# Nanobody variants against 5-carboxymethyl-2-hydroxymuconate Delta-isomerase

The target was 5-carboxymethyl-2-hydroxymuconate Delta-isomerase, an enzyme from Gammaproteobacteria. The site combined exposed helical surfaces with neighbouring loops, and the binder, a nanobody, met it mainly through CDR2 and CDR3. All structures and binding effects described here came from computation, not experiment.

Target sequence: MPHCIIEYSKTVELSPSRLVEAVHQAVLETALFDASHIKTRAMAYEHYQLADNSKEFIHVTVRLHSGRTIQQKQQLTAMILQSLENLSLTKITITVEAVDIDSNSYAKLVIV

Starting nanobody: QVQLQESGGGLVQPGGSLRLSCAASGFTFSDYAMSWVRQAPGEGREWVSDIMGRRGMAFYADSVKGRFTIARDNVKNTLYLLMDSLKSDDTAVYYCARVEIGDDPDQDNPYDHWGQGTQVTVSS

The predicted pose of the binder on its target:
């Protein structure tokens, strides 16, 4: 943990690898997490509807173990949002959320 | 051993300025987010400011925004708090704290190391 999940409109003018890198580096720069545990991925949406004047969207969900303070979660989402703002995209809605998971029901296996 | 040592506190008049320093040793300073936390007499600890990561994006409590500036020097392993426009409500012991890195943090204790504190007194 954490799992950084990026959902975005397929037509956004940005390479997916650059989007993943921007989010991954922002989460790393918080210094809240072990760098080797950060997992970042993106999925494009072909079909969507937005209620505002935006043509595009990016939504980032960071799923993390409970126990971070509200200040730390606000800092995490603000740093991700800042990193995405620096990409200079236009006519886009960018949203970021942090979601606590139940740590007692989380399972992990690494196969080497 | 991890050590954090604050300095630069003192007595100052309202509207005055102080610079607090926190010397860090025993760990890779640039790998950690760092915080200032204060405690006024008879009160709980109050978060003041964080500086995140190597590039040092800064965050502030509403009570100090626009008056205080957090900074870090990763070459000298030193954390700073520049305090301007001081008020009597800023009177407290100011602590340097290291933010815990990990997957399973304790929300009631988000810091794994603390300094001894430095007293700031704002009095007319």
């Amino acid at each position: 943990m954490p799992h950084c999940i990026i959902e975005y409109s397929k037509t956004v003018e940005l390479s997916p690898s650059r989007l993943v890198e921007a989010v991954h580096q922002a989460v790393l720069e918080t210094a809240l997490f072990d760098a080797s545990h950060i997992k970042t991925r993106a999925m494009a949406y072909e079909h969507y509807q937005l209620a505002d004047n935006s043509k595009e969207f990016i939504h980032v969900t960071v799923r993390l173990h409970s126990g971070r303070t509200i200040q730390q979660k606000q800092q995490l989402t603000a740093m991700i949002l800042q990193s995405l703002e620096n990409l200079s995209l236009t006519k886009i809605t960018i949203t970021v959320e942090a979601v606590d998971i139940d740590s007692n029901s989380y399972a992990k296996l690494v196969i080497v | 051993q991890v050590q954090l040592q604050e300095s630069g506190g003192g007595l100052v008049q309202p509207g005055g300025s102080l610079r607090l320093s926190c010397a860090a040793s025993g760990f890779t300073f640039s790998d950690y987010a760092m915080s200032w936390v204060r405690q006024a007499p008879g009160e709980g600890r109050e978060w003041v400011s964080d500086i995140m990561g190597r590039r040092g994006m800064a965050f502030y409590a509403d009570s100090v925004k626009g008056r205080f500036t957090i900074a870090r020097d990763n070459v000298k392993n030193t954390l700073y708090l520049l305090m301007d426009s001081l008020k009597s409500d800023d009177t407290a012991v100011y602590y340097c704290a290291r933010v815990e890195i990990g997957d399973d943090p304790d929300q009631d204790n988000p810091y794994d190391h603390w300094g001894q504190g430095t007293q700031v007194t704002v009095s007319s």

Numbering runs sequentially along each chain and follows no antibody scheme. Each step was made on the baseline, the best design up to that point, and compared with it.

## The CDR2 turn

Step 1 made the change G53A in CDR2, where the glycine formed a main-chain hydrogen bond with target E29. The variant was a poorer predicted binder and was dropped. A53 only grazed target E29 and A31, and binder M52 lost its contacts with target T30 and L32. Even a methyl group may have disturbed a turn that depended on glycine's small size and flexibility.

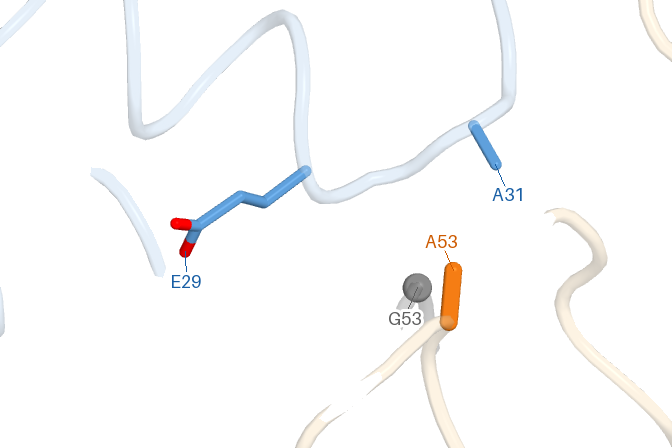
G53A beside target E29 and A31, with the old side chain in gray, the new one in orange and target residues in blue. Only one of the repeated predictions is pictured each time, with dashes for its possible hydrogen bonds; some don't hold up in repeat predictions, and the text doesn't count them.

Step 2 tried G53N at the same E29-bonded glycine. Predicted affinity fell, and the baseline stayed. N53 made little contact, and although binder R54 came to rest on target E29, binder M52 again left target L32. A polar side chain apparently suited the turn no better than a nonpolar one.

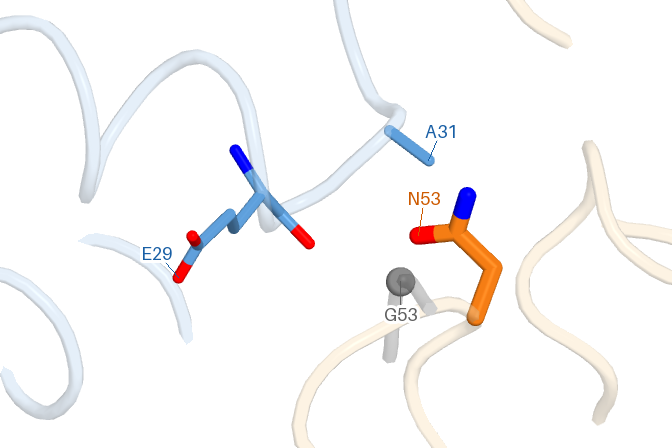
G53N with target E29 and A31.

## The helix face and the histidine patch

Step 3 combined D50L in CDR2 with D103M in CDR3. The aspartates had hydrogen-bonded to target Q75 and H37, respectively. By the model, this variant was far less likely to bind, and it was discarded. It had no reliable pose from which to read contacts. Removing hydrogen-bonding groups was a plausible cause, but the cost could not be assigned to either change.

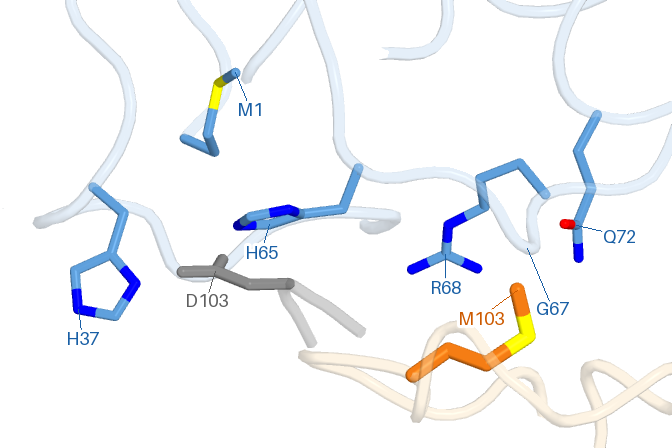
D103M, overlaid on the earlier design's pose, with target M1, H37, H65, G67, R68 and Q72.

Step 4 introduced M52H, replacing a methionine that lay against target T30, L32, Q75 and M79. This was predicted to stabilize the complex and became the baseline. H52 kept all those neighbours except L32 and added hydrogen bonds to Q75 and the backbone of T30. A ring able to pack while engaging polar groups probably outweighed the loss of the bond between binder G53 and target E29.

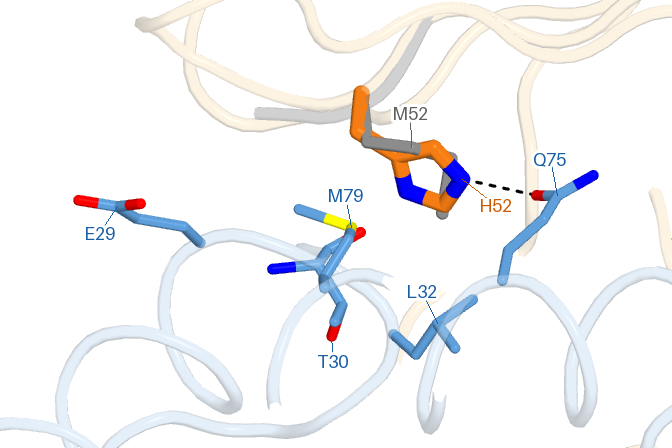
M52H among target E29, T30, L32, Q75 and M79.

Step 5 paired D104Y with D106H in CDR3. D104 had only brushed target H65 and S103, and D106 had brushed target G67. Predicted affinity was essentially unchanged, so neither was kept. Y104 lay against target H65 and hydrogen-bonded to it, while H106 remained peripheral. That gain may have been offset as binder H52 lost its packing against target T30, and binder D103 against target M1.

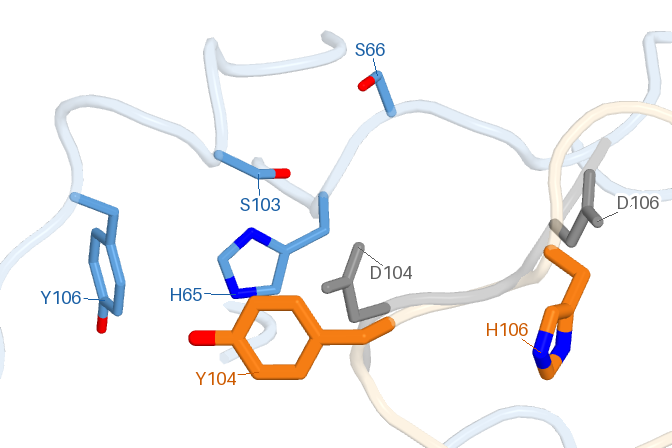
D104Y and D106H with target H65, S66, S103 and Y106.

Step 6 made D50Q and P110G. D50 had hydrogen-bonded to target Q75, and P110 had rested on target T69. The pair was predicted to impair binding severely and was rejected. Q50 still bonded to Q75 and the G110 backbone reached target Q72, but packing was lost at target T69, between binder H52 and Q75, and between binder I101 and target F33. The longer side chain, a more flexible CDR3, or both could have loosened the fit.

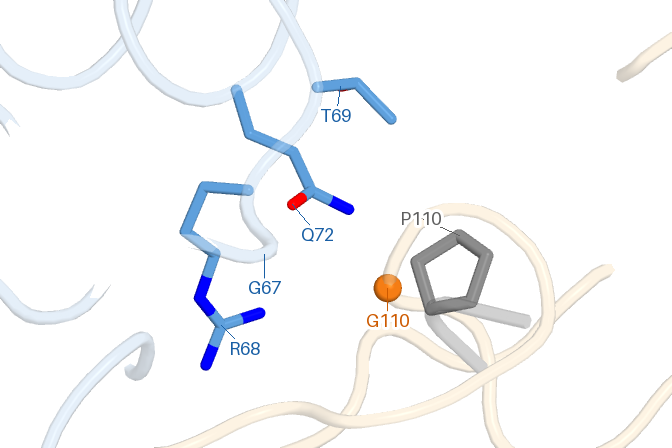
P110G with target G67, R68, T69 and Q72.

## The target stretch from E29 to H37

Step 7 tested I101P, at a CDR3 isoleucine that sat against target F33. The change was predicted to destabilize the complex, so isoleucine stayed. P101 only skimmed target A31, L32, F33 and R68. Proline probably lacked the reach to cover the aromatic ring, and it may also have constrained the loop.

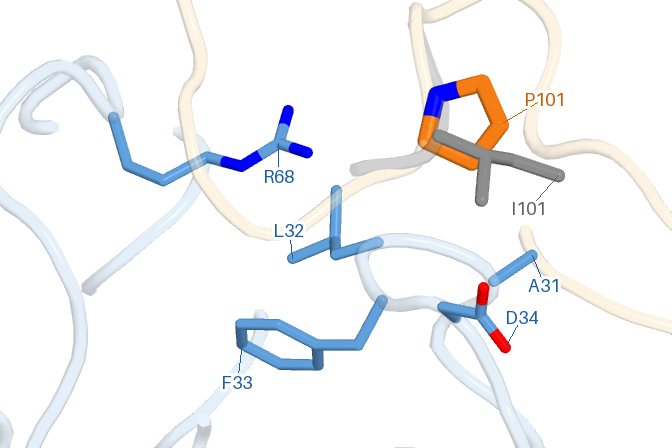
I101P with target A31, L32, F33, D34 and R68.

Step 8 made G53R, at a glycine that by then had only slight contact with target E29. The model rated the variant less likely to bind, and glycine was retained. R53 formed a salt bridge with E29 and lay against target A31, but binder H52 lost its packing against target Q75. As with alanine and asparagine, a side chain here seemed to unsettle position 52, and a favourable charge pair did not compensate.

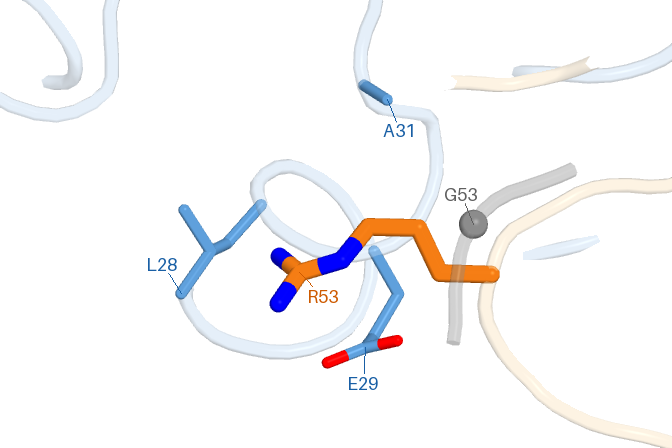
G53R with target L28, E29 and A31.

Step 9 lengthened an acidic side chain with D103E. The aspartate had hydrogen-bonded to target H37 and the backbone of target M1. Predicted binding stayed about level, and the baseline stood. E103 kept both bonds and added another to target H65, but backbone bonds from binder E100 to target R68 and from binder G102 to target L32 disappeared. The extra reach appeared to trade one set of interactions for another.

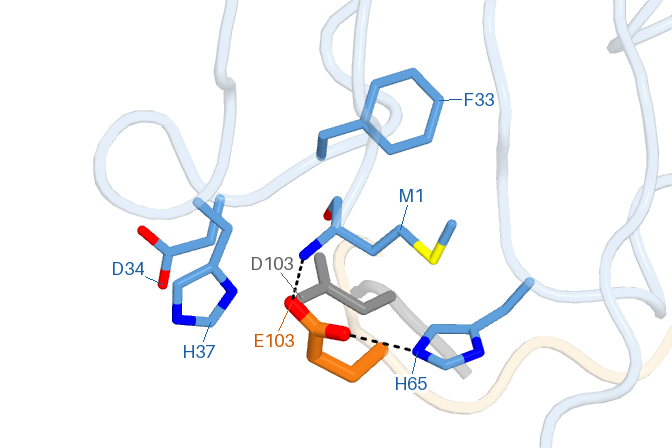
D103E with target M1, F33, D34, H37 and H65.

## The R68 loop and the adjoining helix

Step 10 introduced P105T, where the proline had leaned on target G67 and R68. Predicted affinity rose, and the change joined H52 in the baseline. T105 stayed against R68 and hydrogen-bonded to the backbone of G67. Unlike proline, threonine can donate hydrogen bonds, which likely suited this exposed stretch of main chain.

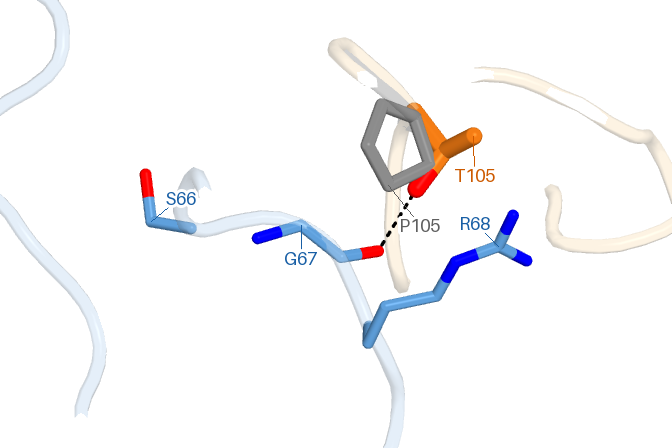
P105T with target S66, G67 and R68.

Step 11 combined F59L with I101F. F59 had covered target Q75, A78 and M79, and I101 had touched target F33. The result was a much poorer predicted binder and was not kept. The model could not place it reliably. Leucine may have covered too little of the helix, or phenylalanine may have crowded the loop, but the two effects were not separated.

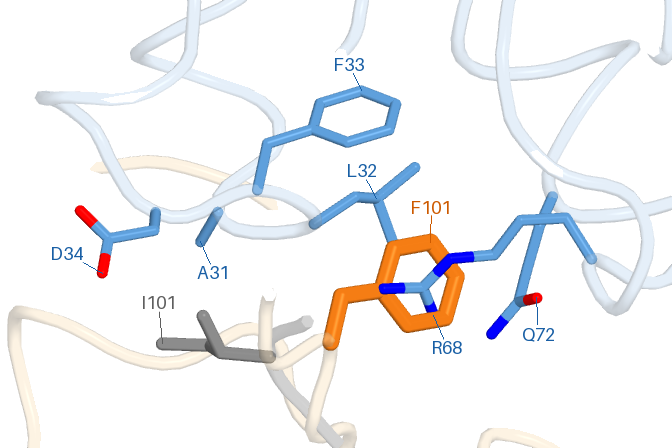
I101F, overlaid on the earlier design's pose, with target A31, L32, F33, D34, R68 and Q72.

Step 12 tried H52N. The histidine had contacted target T30, Q75 and M79, hydrogen-bonding to the first two. This was predicted to impair binding and was set aside. N52 still touched T30 and M79 but made neither bond, and the backbones of binder R54 and R55 let go of target E29. Asparagine was probably too short to span the site as histidine or methionine did.

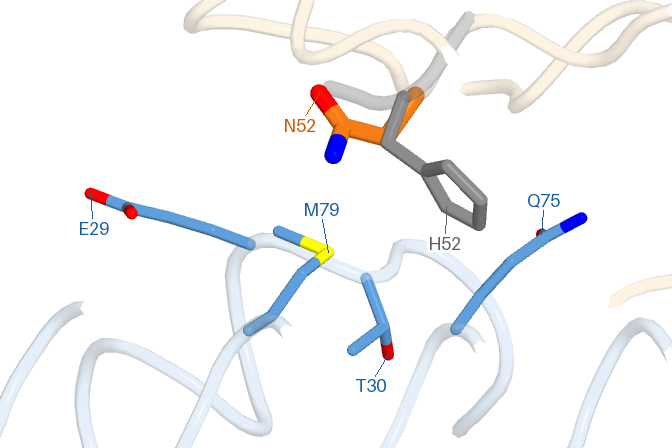
H52N with target E29, T30, Q75 and M79.

Step 13 made H52M together with D103M. H52 had bridged target T30 and Q75 while touching M79, and D103 had bonded to target H37 while touching M1 and H65. The pair was predicted to improve binding, and both changes were carried forward. M52 regained its contact with target L32, whereas M103 only grazed H37 and H65. Binder D104 took up contacts with H37 and the M1 backbone, and binder I101 reached target D34, although T105 lost its hold on target G67 and R68.

The benefit may have come from a rearranged CDR3 in which D104 took over the role of D103. Step 4 had favoured histidine over methionine at position 52, which hinted at a contribution from D103M, but that change was never tested alone.

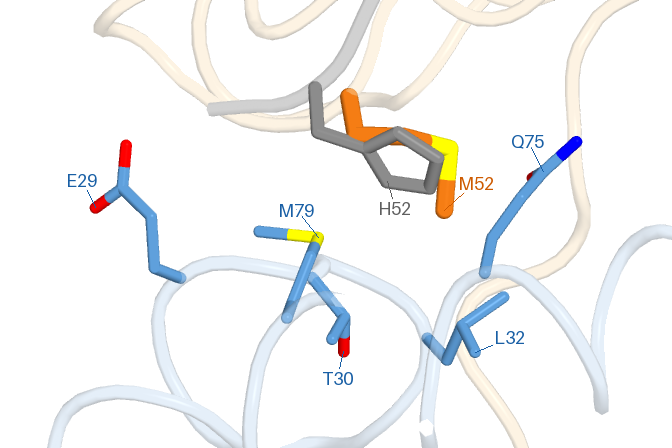
H52M among target E29, T30, L32, Q75 and M79.

## The centre of the interface and its flanks

Step 14 paired V99Y with I101T. V99 had lightly touched target L32, R68 and Q72, and I101 had lain against target F33 and D34. Predicted affinity fell sharply, leaving the baseline in place. No dependable pose emerged. Tyrosine may have been too bulky, and threonine may have weakened a hydrophobic contact.

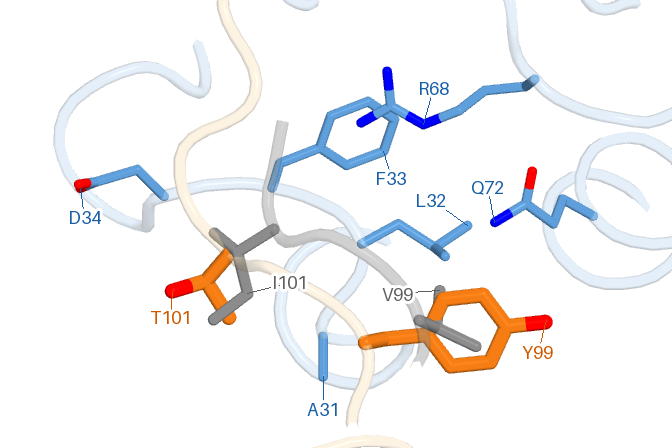
V99Y and I101T with target A31, L32, F33, D34, R68 and Q72.

Step 15 made R55D and F59M in CDR2. R55 had rested on target E29 and bonded to it through the binder backbone, while F59 had covered target Q75, A78 and M79. Together the changes were predicted to destabilize the complex greatly, and both were dropped. D55 put a negative charge near E29, M59 touched target Q74 and Q75 but neither A78 nor M79, and binder D50 lost its bond to Q75. Charge repulsion and poorer coverage of the helix could each have contributed.

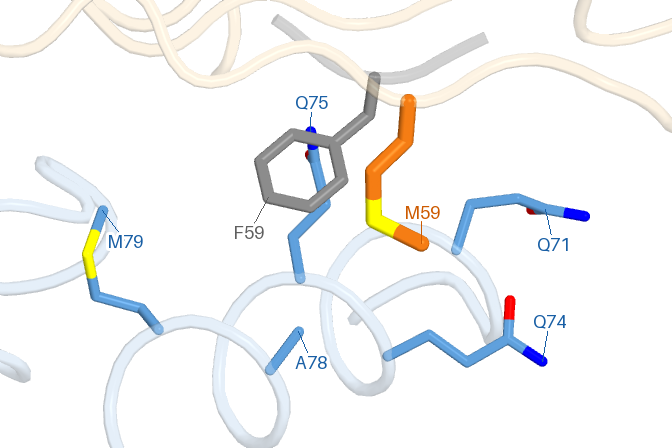
F59M with target Q71, Q74, Q75, A78 and M79.

Step 16 tested Y111D, at a CDR3 tyrosine with only glancing contacts to target T69 and Q72. The variant was far less likely to bind, by the model, and tyrosine stayed. D111 made no consistent contact with the target, and binder D108 exchanged its main-chain bond to target S66 and its packing against target R68 for other S66 contacts. Direct contacts did not explain so large a loss, so the tyrosine may have been supporting the shape of CDR3.

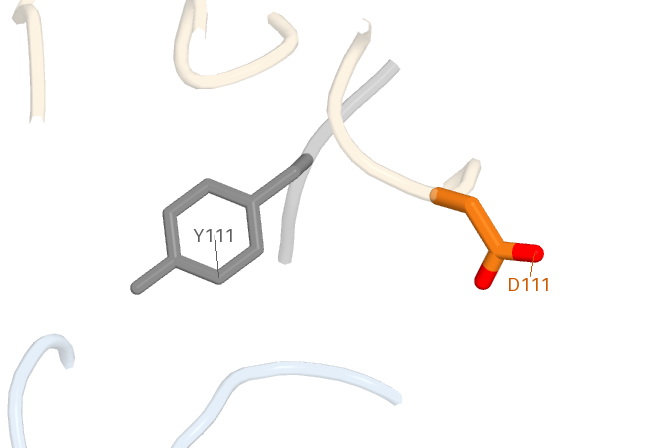
Y111D, with the earlier binder overlaid on the new pose.

Step 17 introduced V99W alone, at the valine that lay just within reach of target L32, R68 and Q72. It was predicted to impair binding severely and was rejected. The model found no trustworthy pose. Taken with step 14, this suggested that position 99 had little room for a large aromatic group, however sparse its target contacts.

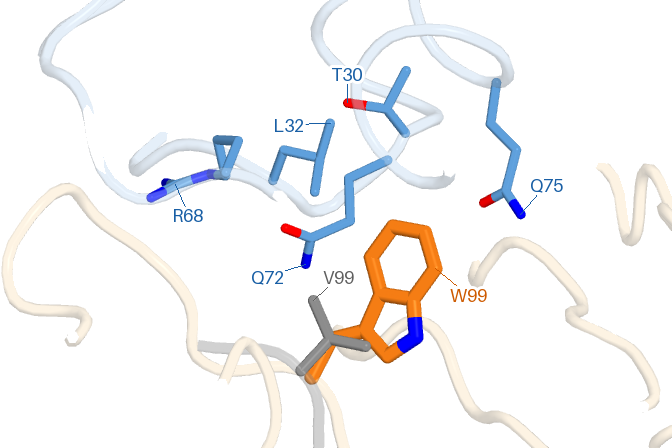
V99W with target T30, L32, R68, Q72 and Q75.

Step 18 combined I101V with G102F. I101 had contacted target F33 and D34, and G102 had formed a main-chain hydrogen bond with target L32. This gave a poorer predicted binder, and the baseline held. Those contacts survived, and F102 added packing against target H65, G67 and R68. However, binder D104 lost its backbone bond to H65, and binder D108 lost its main-chain bond to target S66 and its packing against R68. The new ring may have displaced more useful interactions, though the smaller valine could also have contributed.

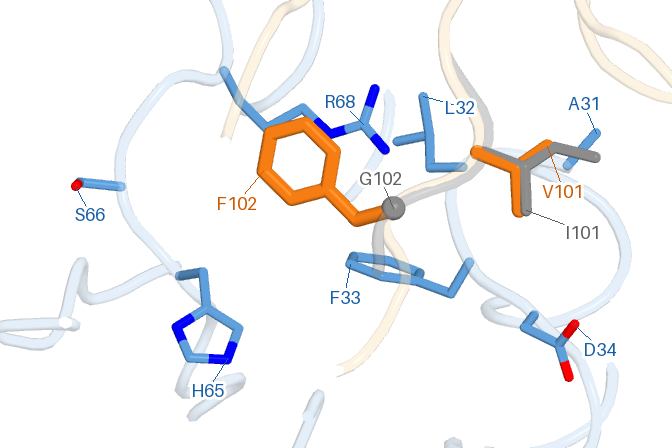
I101V and G102F with target A31, L32, F33, D34, H65, S66 and R68.

## The whole interface

The best design came from step 13 and was a far better predicted binder than the start. Because position 52 had returned to methionine, it differed from the starting nanobody only by D103M and P105T.

Final nanobody: QVQLQESGGGLVQPGGSLRLSCAASGFTFSDYAMSWVRQAPGEGREWVSDIMGRRGMAFYADSVKGRFTIARDNVKNTLYLLMDSLKSDDTAVYYCARVEIGMDTDQDNPYDHWGQGTQVTVSS

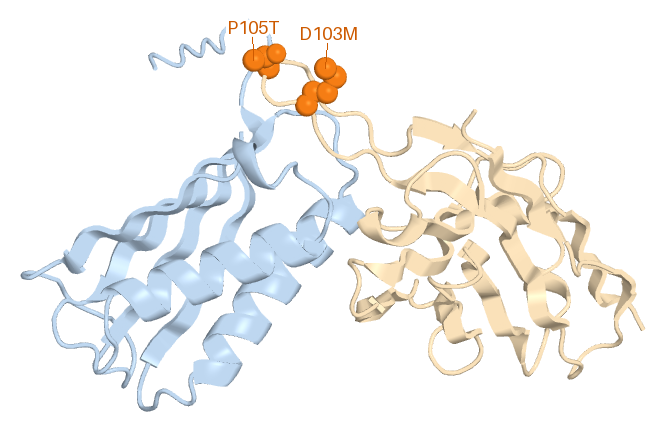
The final complex, with the target in pale blue, the binder in pale orange and the side chains of D103M and P105T as orange spheres.

On the target's helices, the predictions favoured broad packing with a polar anchor. Binder W47 met target Q71, binder M52, M57 and F59 gathered around target M79, and binder D50 hydrogen-bonded to target Q75. Position 52 appeared to need the reach of methionine or histidine.

Along the target's loops, they favoured an aliphatic side chain at binder position 101 against target F33, backbone bonds from binder E100 and G102, and binder P110 against target T69. In the final model, with methionine at 103 and threonine at 105, the acidic binder residues D104 and D108 formed salt bridges with target K108 and R68, respectively.

The predictions disfavoured every replacement tried for binder G53, along with asparagine at 52, large aromatics at 99, proline at 101 and aspartate at 111. Replacing D50, F59, G102 or P110, or placing an acid at 55 beside target E29, also looked best avoided, although that evidence came only from paired changes.